# Substitutions in a Nanobody Designed Against a Nocardioides Acylphosphatase

Target, acylphosphatase from an unclassified Nocardioides: MSRAVEVKVSGEVQGVSFRWYAAQEAVRLELVGWIRNEPDGSVLGHFEGPTDAVEQMLAWCRDGSPSAHVSALAVRDVPLTDASDFRVDH

Starting nanobody, numbered sequentially: QVQLQESGGGLVQAGGSLRLSCAKSGRFLSLRAMGWFRQAPGKEREFVAAITWSGGSTNYADSVKGRFTILRDKGMNTAYLQMNSLEPEDTAVYYCAANAIFDDYLGPFPFWGQGTQVTVSS

Here is the predicted structure of the unmutated complex.
């Protein structure tokens, strides 16, 4: 069973390799989608795949990269896209 | 979860050949690239060869150009390293690596196999 989410990660989350570590975790969990830095200092991600893998990814995002300080996650379900890869946007 | 399994290592005489294989397991996520690295005792791990998954573009360390060929089978998610004209200096543990993260440039490979020993005797 598949699920797609968009996640806004707030806190000290830019300049701490968040996107790199998140991409590694997403691919490890065999998720597809994308992640990017937002102008407001947050990180926005789209994670799509099996429901249990998406839930594990969300749990990862609460802690973030080793140097990150995550203060909030805003999660919304979004339509599946049938993407086939995981991309880091700049 | 992504796992990489190497095979094909072993003992071979100088001048001989071996073919290494590396299969990616797990769900079929689009790969970006696969590659081979090696580490001899007491030395740092070094790049050997890589191949991009979509375009099939190859890159080789200078020390192996003309002797080693990297190939891929997209359907089986498998990369191969054909090693010809082997020399004792090629003796090392050979590691498969894979990248499935699409970024502006090819960064460090995040996924690694366990390694397979290649020993070239004189």
């Amino acid at each position: 069973m598949s699920r797609a989410v968009e996640v806004k990660v707030s806190g000290e989350v830019q300049g701490v390799s968040f996107r790199w570590y998140a991409a590694q975790e997403a691919v490890r969990l065999e998720l597809v989608g994308w992640i990017r830095n937002e102008p407001d200092g947050s990180v926005l991600g789209h994670f799509e795949g099996p429901t249990d893998a998406v839930e594990q990814m969300l749990a990862w995002c609460r802690d973030g990269s080793p140097s990150a300080h995550v203060s909030a996650l805003a999660v919304r379900d979004v339509p599946l896209t049938d993407a086939s890869d995981f991309r880091v946007d700049h | 979860q992504v796992q990489l399994q190497e095979s094909g290592g072993g003992l071979v005489q100088a001048g001989g050949s071996l073919r290494l294989s590396c299969a990616k397991s797990g769900r079929f996520l689009s790969l970006r690239a696969m590659g081979w690295f090696r580490q001899a005792p007491g030395k740092e791990r070094e790049f050997v060869a890589a191949i991009t998954w979509s375009g099939g573009s190859t890159n080789y360390a200078d020390s192996v150009k003309g002797r080693f060929t990297i190939l891929r089978d997209k359907g089986m998610n498998t990369a191969y390293l054909q090693m010809n004209s082997l020399e004792p200096e090629d003796t090392a543990v050979y590691y498969c690596a894979a990248n499935a993260i699409f970024d502006d440039y090819l960064g460090p490979f995040p996924f690694w196999g366990q390694g397979t020993q290649v020993t070239v005797s004189s």

All structures and binding effects described here were predicted by computation, not measured.

## 1. Phe28Tyr

In the starting design, the first template, CDR1 residue Phe28 only grazed target Glu30. Phe28Tyr appeared to impair predicted binding severely. No reliable binding pose emerged, a loss that so light a contact did not explain.

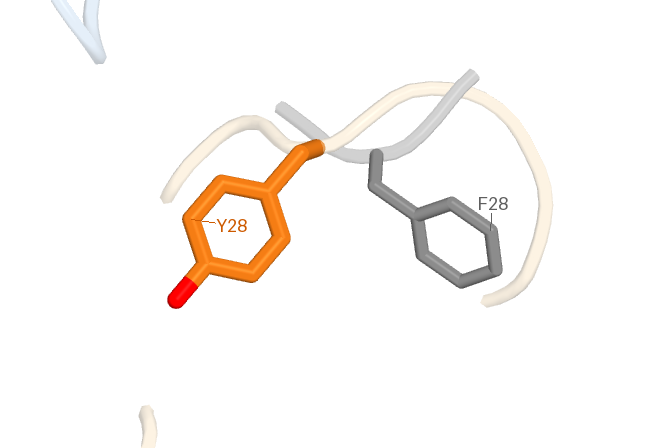
Phe28Tyr, with the old side chain gray and the new orange; target residues, blue in these close-ups, are too distant to appear. Here and below, any dashes link polar atoms that lie close in one sampled model; some don't hold up in repeat predictions, and the text doesn't count them.

## 2. Arg27Tyr/Ile101Val

CDR1 residue Arg27 lay against target Glu30 and Pro50, its backbone hydrogen-bonding to Glu30. In CDR3, Ile101 rested on the target helix at Ala23, Gln24 and Val27. Applied to the template, Arg27Tyr/Ile101Val strongly disfavored modelled binding. The complex could not be placed with confidence. Losing either the positive charge near the glutamate or a carbon against the helix could have been responsible.

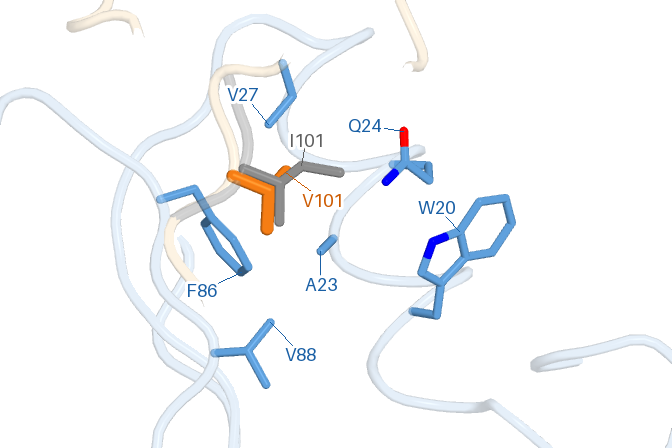
Ile101Val beside target Ala23, Gln24 and Val27.

## 3. Asp104Leu

Asp104, in CDR3, made marginal contact with target His90. The Asp104Leu variant's predicted affinity sank far below the template's. Its pose was uncertain. The aspartate may have supported the loop's shape, but its contacts offered no clear explanation.

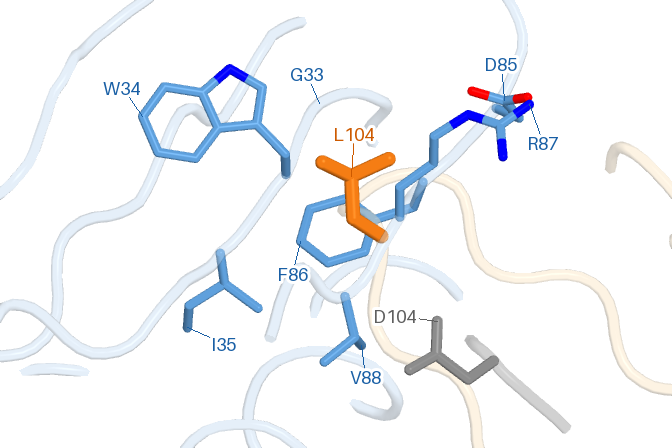
Asp104Leu superimposed on the template's pose, with target Trp34, Arg87 and Val88.

## 4. Pro110Ile

Pro110, late in CDR3, sat against Gln24 of the target helix. Predicted binding under Pro110Ile was greatly improved. Isoleucine kept that contact, and binder Pro108 now met target Trp20. Removing proline's backbone constraint may have let the loop settle against the helix. This variant became the template.

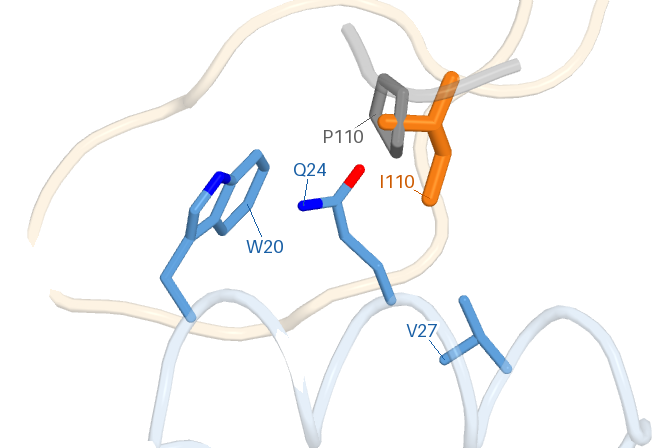
Pro110Ile with target Trp20, Gln24 and Val27.

## 5. Ser30Glu

Ser30, in CDR1, hydrogen-bonded to the backbone and side chain of target loop residue Ser84. Relative to the template, Ser30Glu was predicted to bind about equally well. Glutamate kept the backbone pairing and a further bond to Ser84, but lost serine's side-chain bond to the target backbone. It packed against target Ser84 and Asp85, while binder Phe102 gained contact with target Phe86. Repulsion from Asp85 may have offset the added packing, and the substitution was not retained.

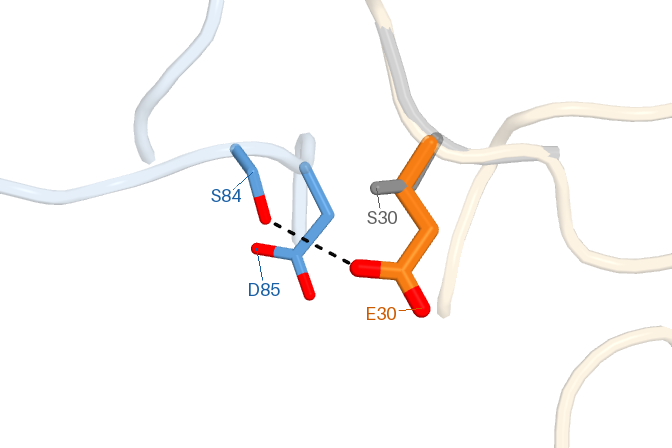
Ser30Glu with target Ser84 and Asp85.

## 6. Asp103Asn

CDR3 residue Asp103 contacted target Val88 and His90 and hydrogen-bonded to the histidine. In silico, Asp103Asn lowered affinity. Asparagine lost the bond and merely brushed target Trp20 and Val88, although binder Phe102 again met target Phe86. Since the amide is similar in size, the carboxylate itself probably mattered as a partner for histidine.

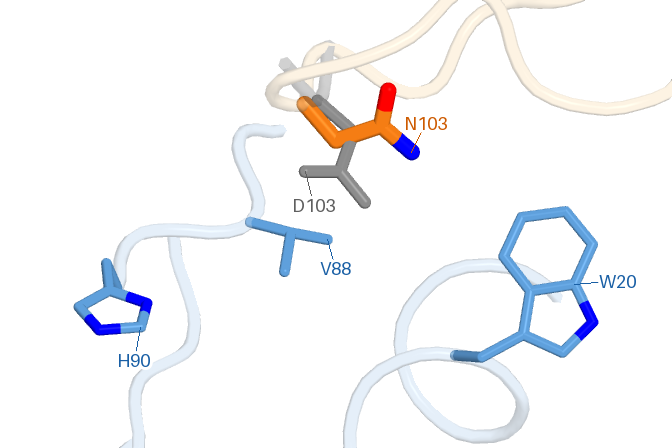
Asp103Asn with target Trp20, Val88 and His90.

## 7. Phe28Tyr/Tyr105Lys

Binder Phe28 now lightly touched target Ser84, and Tyr105 in CDR3 had no consistent contact. Phe28Tyr/Tyr105Lys appeared to have no effect on predicted binding. Tyr28 skimmed target Glu30 and Ser84, Lys105 remained unengaged, and the contact between binder Phe102 and target Phe86 recurred. Tyrosine's earlier penalty thus seemed to depend on the surrounding sequence. The template was unchanged.

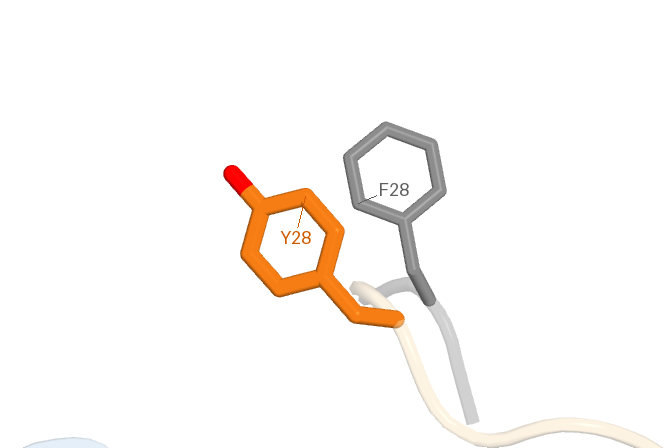
Phe28Tyr, with no target residue near enough to be drawn.

## 8. Leu29Pro

Leu29, in CDR1, lay against target Val27 and Asp85. Applied to the template, Leu29Pro strongly favored modelled binding. Proline kept Val27 and exchanged Asp85 for target Glu30. Binder Phe28 now packed against target Ser84, while framework Val2 lost its packing on target Glu30. Proline restricts backbone rotation and may have held CDR1 in a shape suited to the target's loops. The substitution joined Pro110Ile in the template.

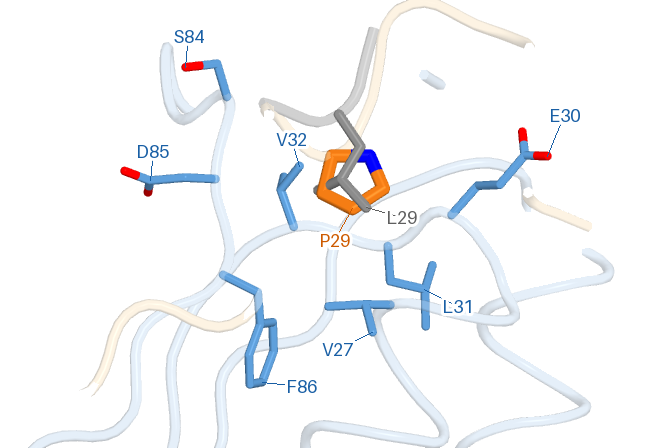
Leu29Pro with target Val27, Glu30, Ser84 and Asp85.

## 9. Phe28His/Ser30Leu

Binder Phe28 rested on target Val32 and Ser84, while Ser30 hydrogen-bonded to Ser84 and touched target Asp85. The Phe28His/Ser30Leu variant's computed affinity fell far below the template's. No dependable pose was found. Histidine is more polar than phenylalanine, and leucine cannot form side-chain hydrogen bonds, so either could have weakened CDR1's hold.

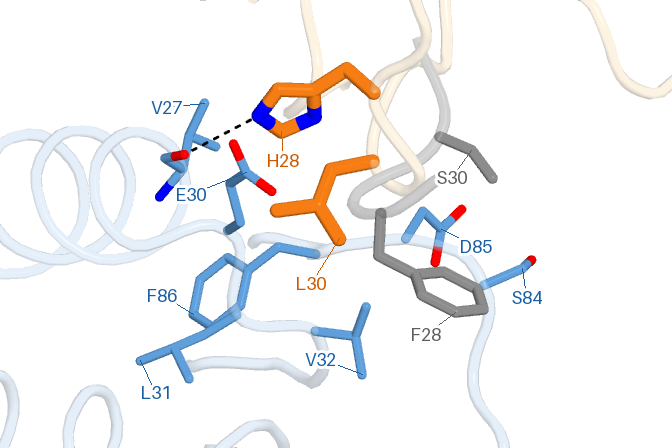
Phe28His/Ser30Leu with target Val32, Ser84 and Asp85.

## 10. Asp103Leu

Binder Asp103 still touched target Val88 and hydrogen-bonded to target His90. Modelled binding under Asp103Leu was impaired. Leucine packed against target Trp20 and Val88, and framework Gln1 gained a hydrogen bond to target Arg28, but the link to His90 disappeared. Nonpolar packing apparently could not replace that polar interaction.

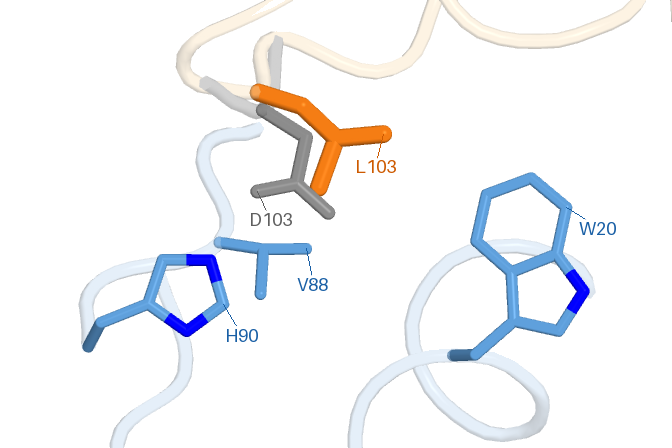
Asp103Leu with target Trp20, Val88 and His90.

## 11. Phe102Tyr

CDR3 residue Phe102 paired its backbone with target strand residues Phe86 and Val88, and lay against target Asp85 and Arg87. Relative to the template, Phe102Tyr was predicted to bind much the same. All these contacts persisted, as might be expected when the ring is conserved and the hydrogen bonds come from the backbone. Phenylalanine was kept.

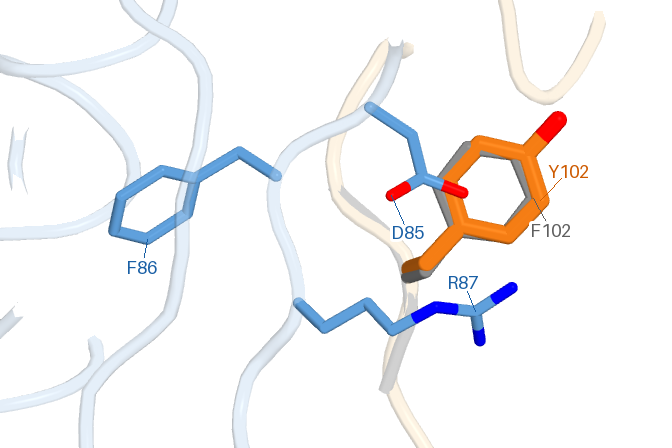
Phe102Tyr with target Asp85, Phe86 and Arg87.

## 12. Phe28Tyr/Thr52Ile

Binder Phe28 contacted target Val32 and Ser84, whereas Thr52 in CDR2 had no lasting contact. In silico, Phe28Tyr/Thr52Ile raised affinity. Tyrosine occupied the same patch, and Ile52 did not engage the target. The contacts therefore did not explain the gain, and neither substitution could be credited alone. Both entered the template.

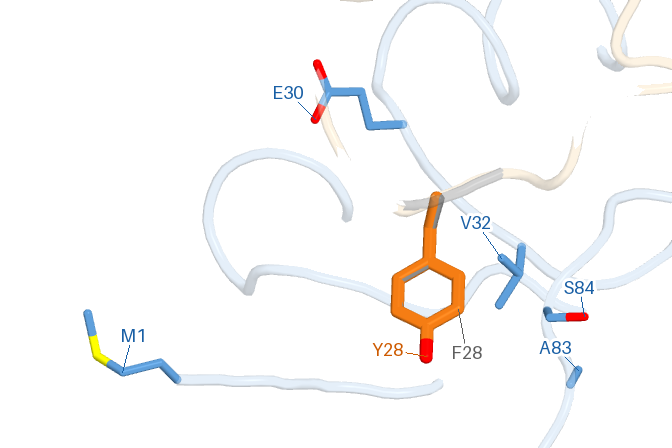
Phe28Tyr with target Glu30, Val32, Ala83 and Ser84.

## 13. Ile101Arg

Binder Ile101 covered Ala23, Gln24 and Val27 on the target helix. Ile101Arg appeared to impair predicted binding severely. The variant had no well-defined pose. A long, charged side chain was probably ill suited to this largely nonpolar patch.

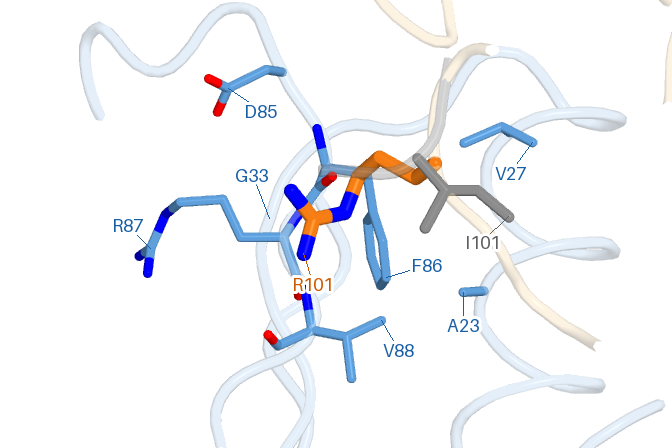
Ile101Arg superimposed on the template's pose, with target Ala23, Val27 and Phe86.

## 14. Tyr28Asn/Ala100Gly

Binder Tyr28 lay on target Val32 and Ser84, and CDR3 residue Ala100 on target Val27. Applied to the template, Tyr28Asn/Ala100Gly strongly disfavored computed binding. The pose became unreliable. Both substitutions removed nonpolar surface, and glycine may also have loosened CDR3, but their effects could not be separated.

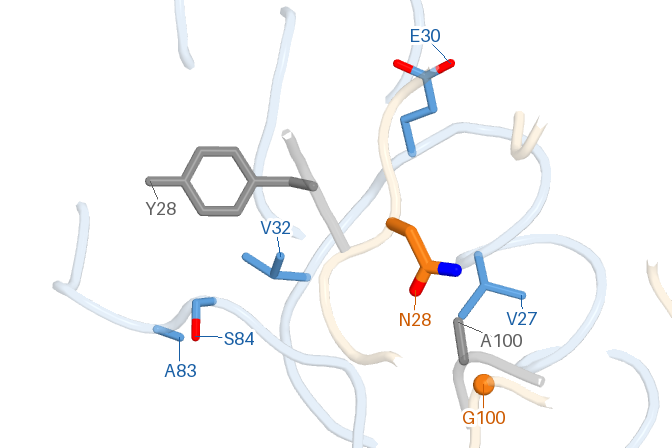
Tyr28Asn/Ala100Gly superimposed on the template's pose, with target Val27, Val32 and Ser84.

## 15. Phe102Val/Asp103Tyr

Binder Phe102 ran along the target strand at Phe86 to Val88, and Asp103 hydrogen-bonded to target His90. The Phe102Val/Asp103Tyr variant's predicted affinity dropped below the template's. Valine preserved the backbone pairing and touched target Asp85, Phe86 and Arg87, while tyrosine packed only against Val88. Binder Asp104 took over the bond to His90, and binder Pro29 replaced Ser30 against Asp85. The decline matched the other replacements of Asp103, although the smaller side chain at 102 may have contributed.

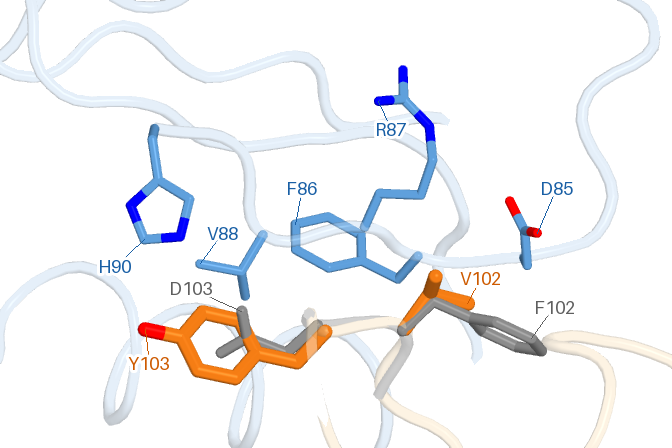
Phe102Val/Asp103Tyr with target Asp85, Phe86, Arg87, Val88 and His90.

## 16. Ala100Ile/Phe102Trp

Binder Ala100 touched target Val27, and the Phe102 ring lay over target Asp85 and Arg87. Predicted binding under Ala100Ile/Phe102Trp was greatly impaired. No convincing complex was obtained. Both side chains grew, and crowding by either could have disrupted the pairing with the target strand.

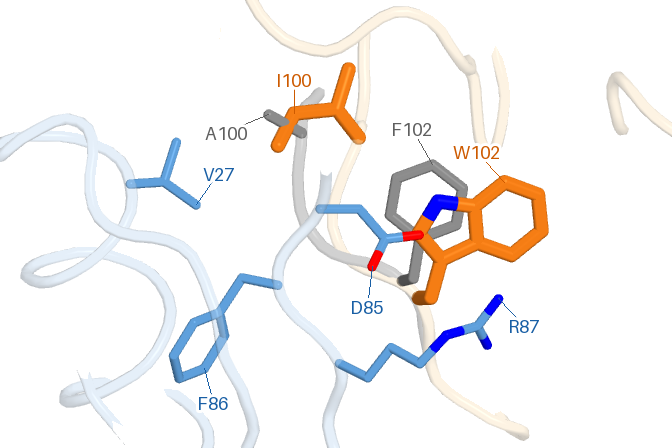
Ala100Ile/Phe102Trp with target Val27, Asp85, Phe86 and Arg87.

## 17. Ala100Val/Phe111Trp

Binder Ala100 and Phe111, both in CDR3, shared target Val27, and Phe111 also met target Arg28. Relative to the template, Ala100Val/Phe111Trp was predicted to bind far worse. Its position on the target was unresolved. There may have been little spare room around Val27, although position 100 was never changed alone.

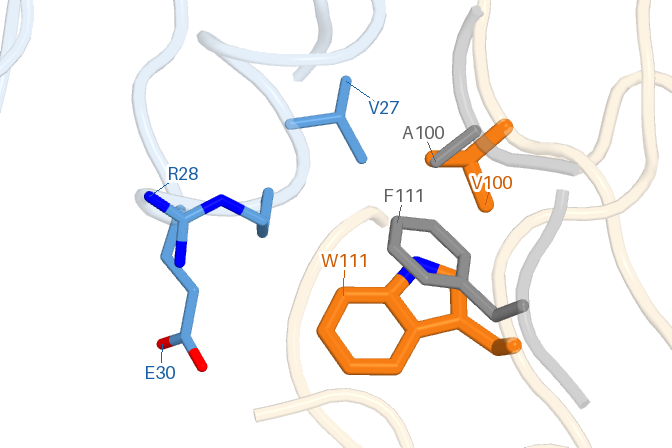
Ala100Val/Phe111Trp with target Val27, Arg28 and Glu30.

## 18. Ile101Leu

Binder Ile101 remained seated on target Ala23, Gln24 and Val27. In silico, Ile101Leu lowered affinity sharply. No trustworthy pose remained. Leucine matches isoleucine in size and hydrophobicity but branches farther from the backbone, suggesting that this site depended on shape as well as nonpolar character.

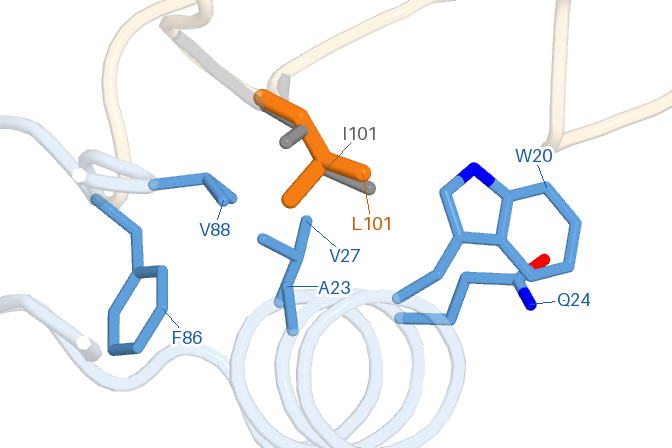
Ile101Leu with target Trp20, Ala23, Gln24 and Val27.

## What the target favors in a binder

The best design was variant 12, carrying Phe28Tyr/Leu29Pro/Thr52Ile/Pro110Ile: QVQLQESGGGLVQAGGSLRLSCAKSGRYPSLRAMGWFRQAPGKEREFVAAIIWSGGSTNYADSVKGRFTILRDKGMNTAYLQMNSLEPEDTAVYYCAANAIFDDYLGPFIFWGQGTQVTVSS

It had a confidently modelled interface and was predicted to bind far better than the starting nanobody.

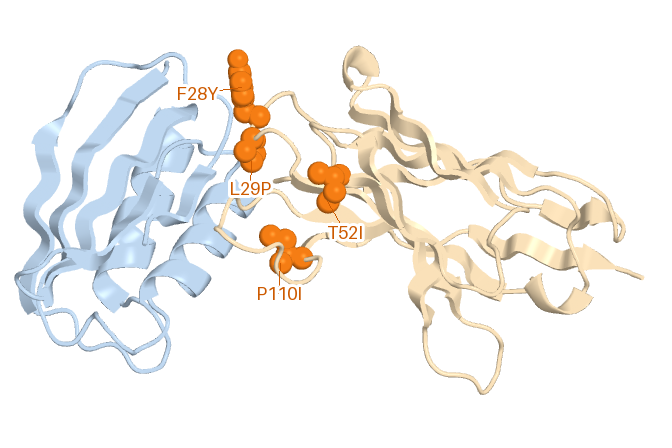
The final complex, with the target pale blue, the binder pale orange and the substituted side chains as orange spheres.

In CDR3, the predictions favored a close nonpolar fit to the target helix, with binder Ala100, Ile101 and Phe111 gathered around target Val27. Binder position 102 paired its backbone with target Phe86 and Val88 and accepted phenylalanine or tyrosine. Position 103 favored aspartate, hydrogen-bonded to target His90. Isoleucine was preferred to proline at 110, perhaps through loop shape, since it had no steady contact in the final complex.

In CDR1, the predictions favored proline at 29, against target Val27 and Glu30, and a hydrogen-bonding side chain at 30, serine or glutamate, beside target Ser84. An aromatic ring at 28 covered target Val32 and Ser84, although tyrosine's value depended on context and its gain came only together with Ile52. Framework Gln1 and Val2 added hydrogen bonds to target Arg28 and Glu30.

The models argued against replacing binder Ile101, even with leucine, removing the carboxylate at 103, or placing leucine at 104. On evidence from paired substitutions only, they also discouraged resizing Ala100, placing tryptophan at 102 or 111, tyrosine at 27, histidine or asparagine at 28, and leucine at 30.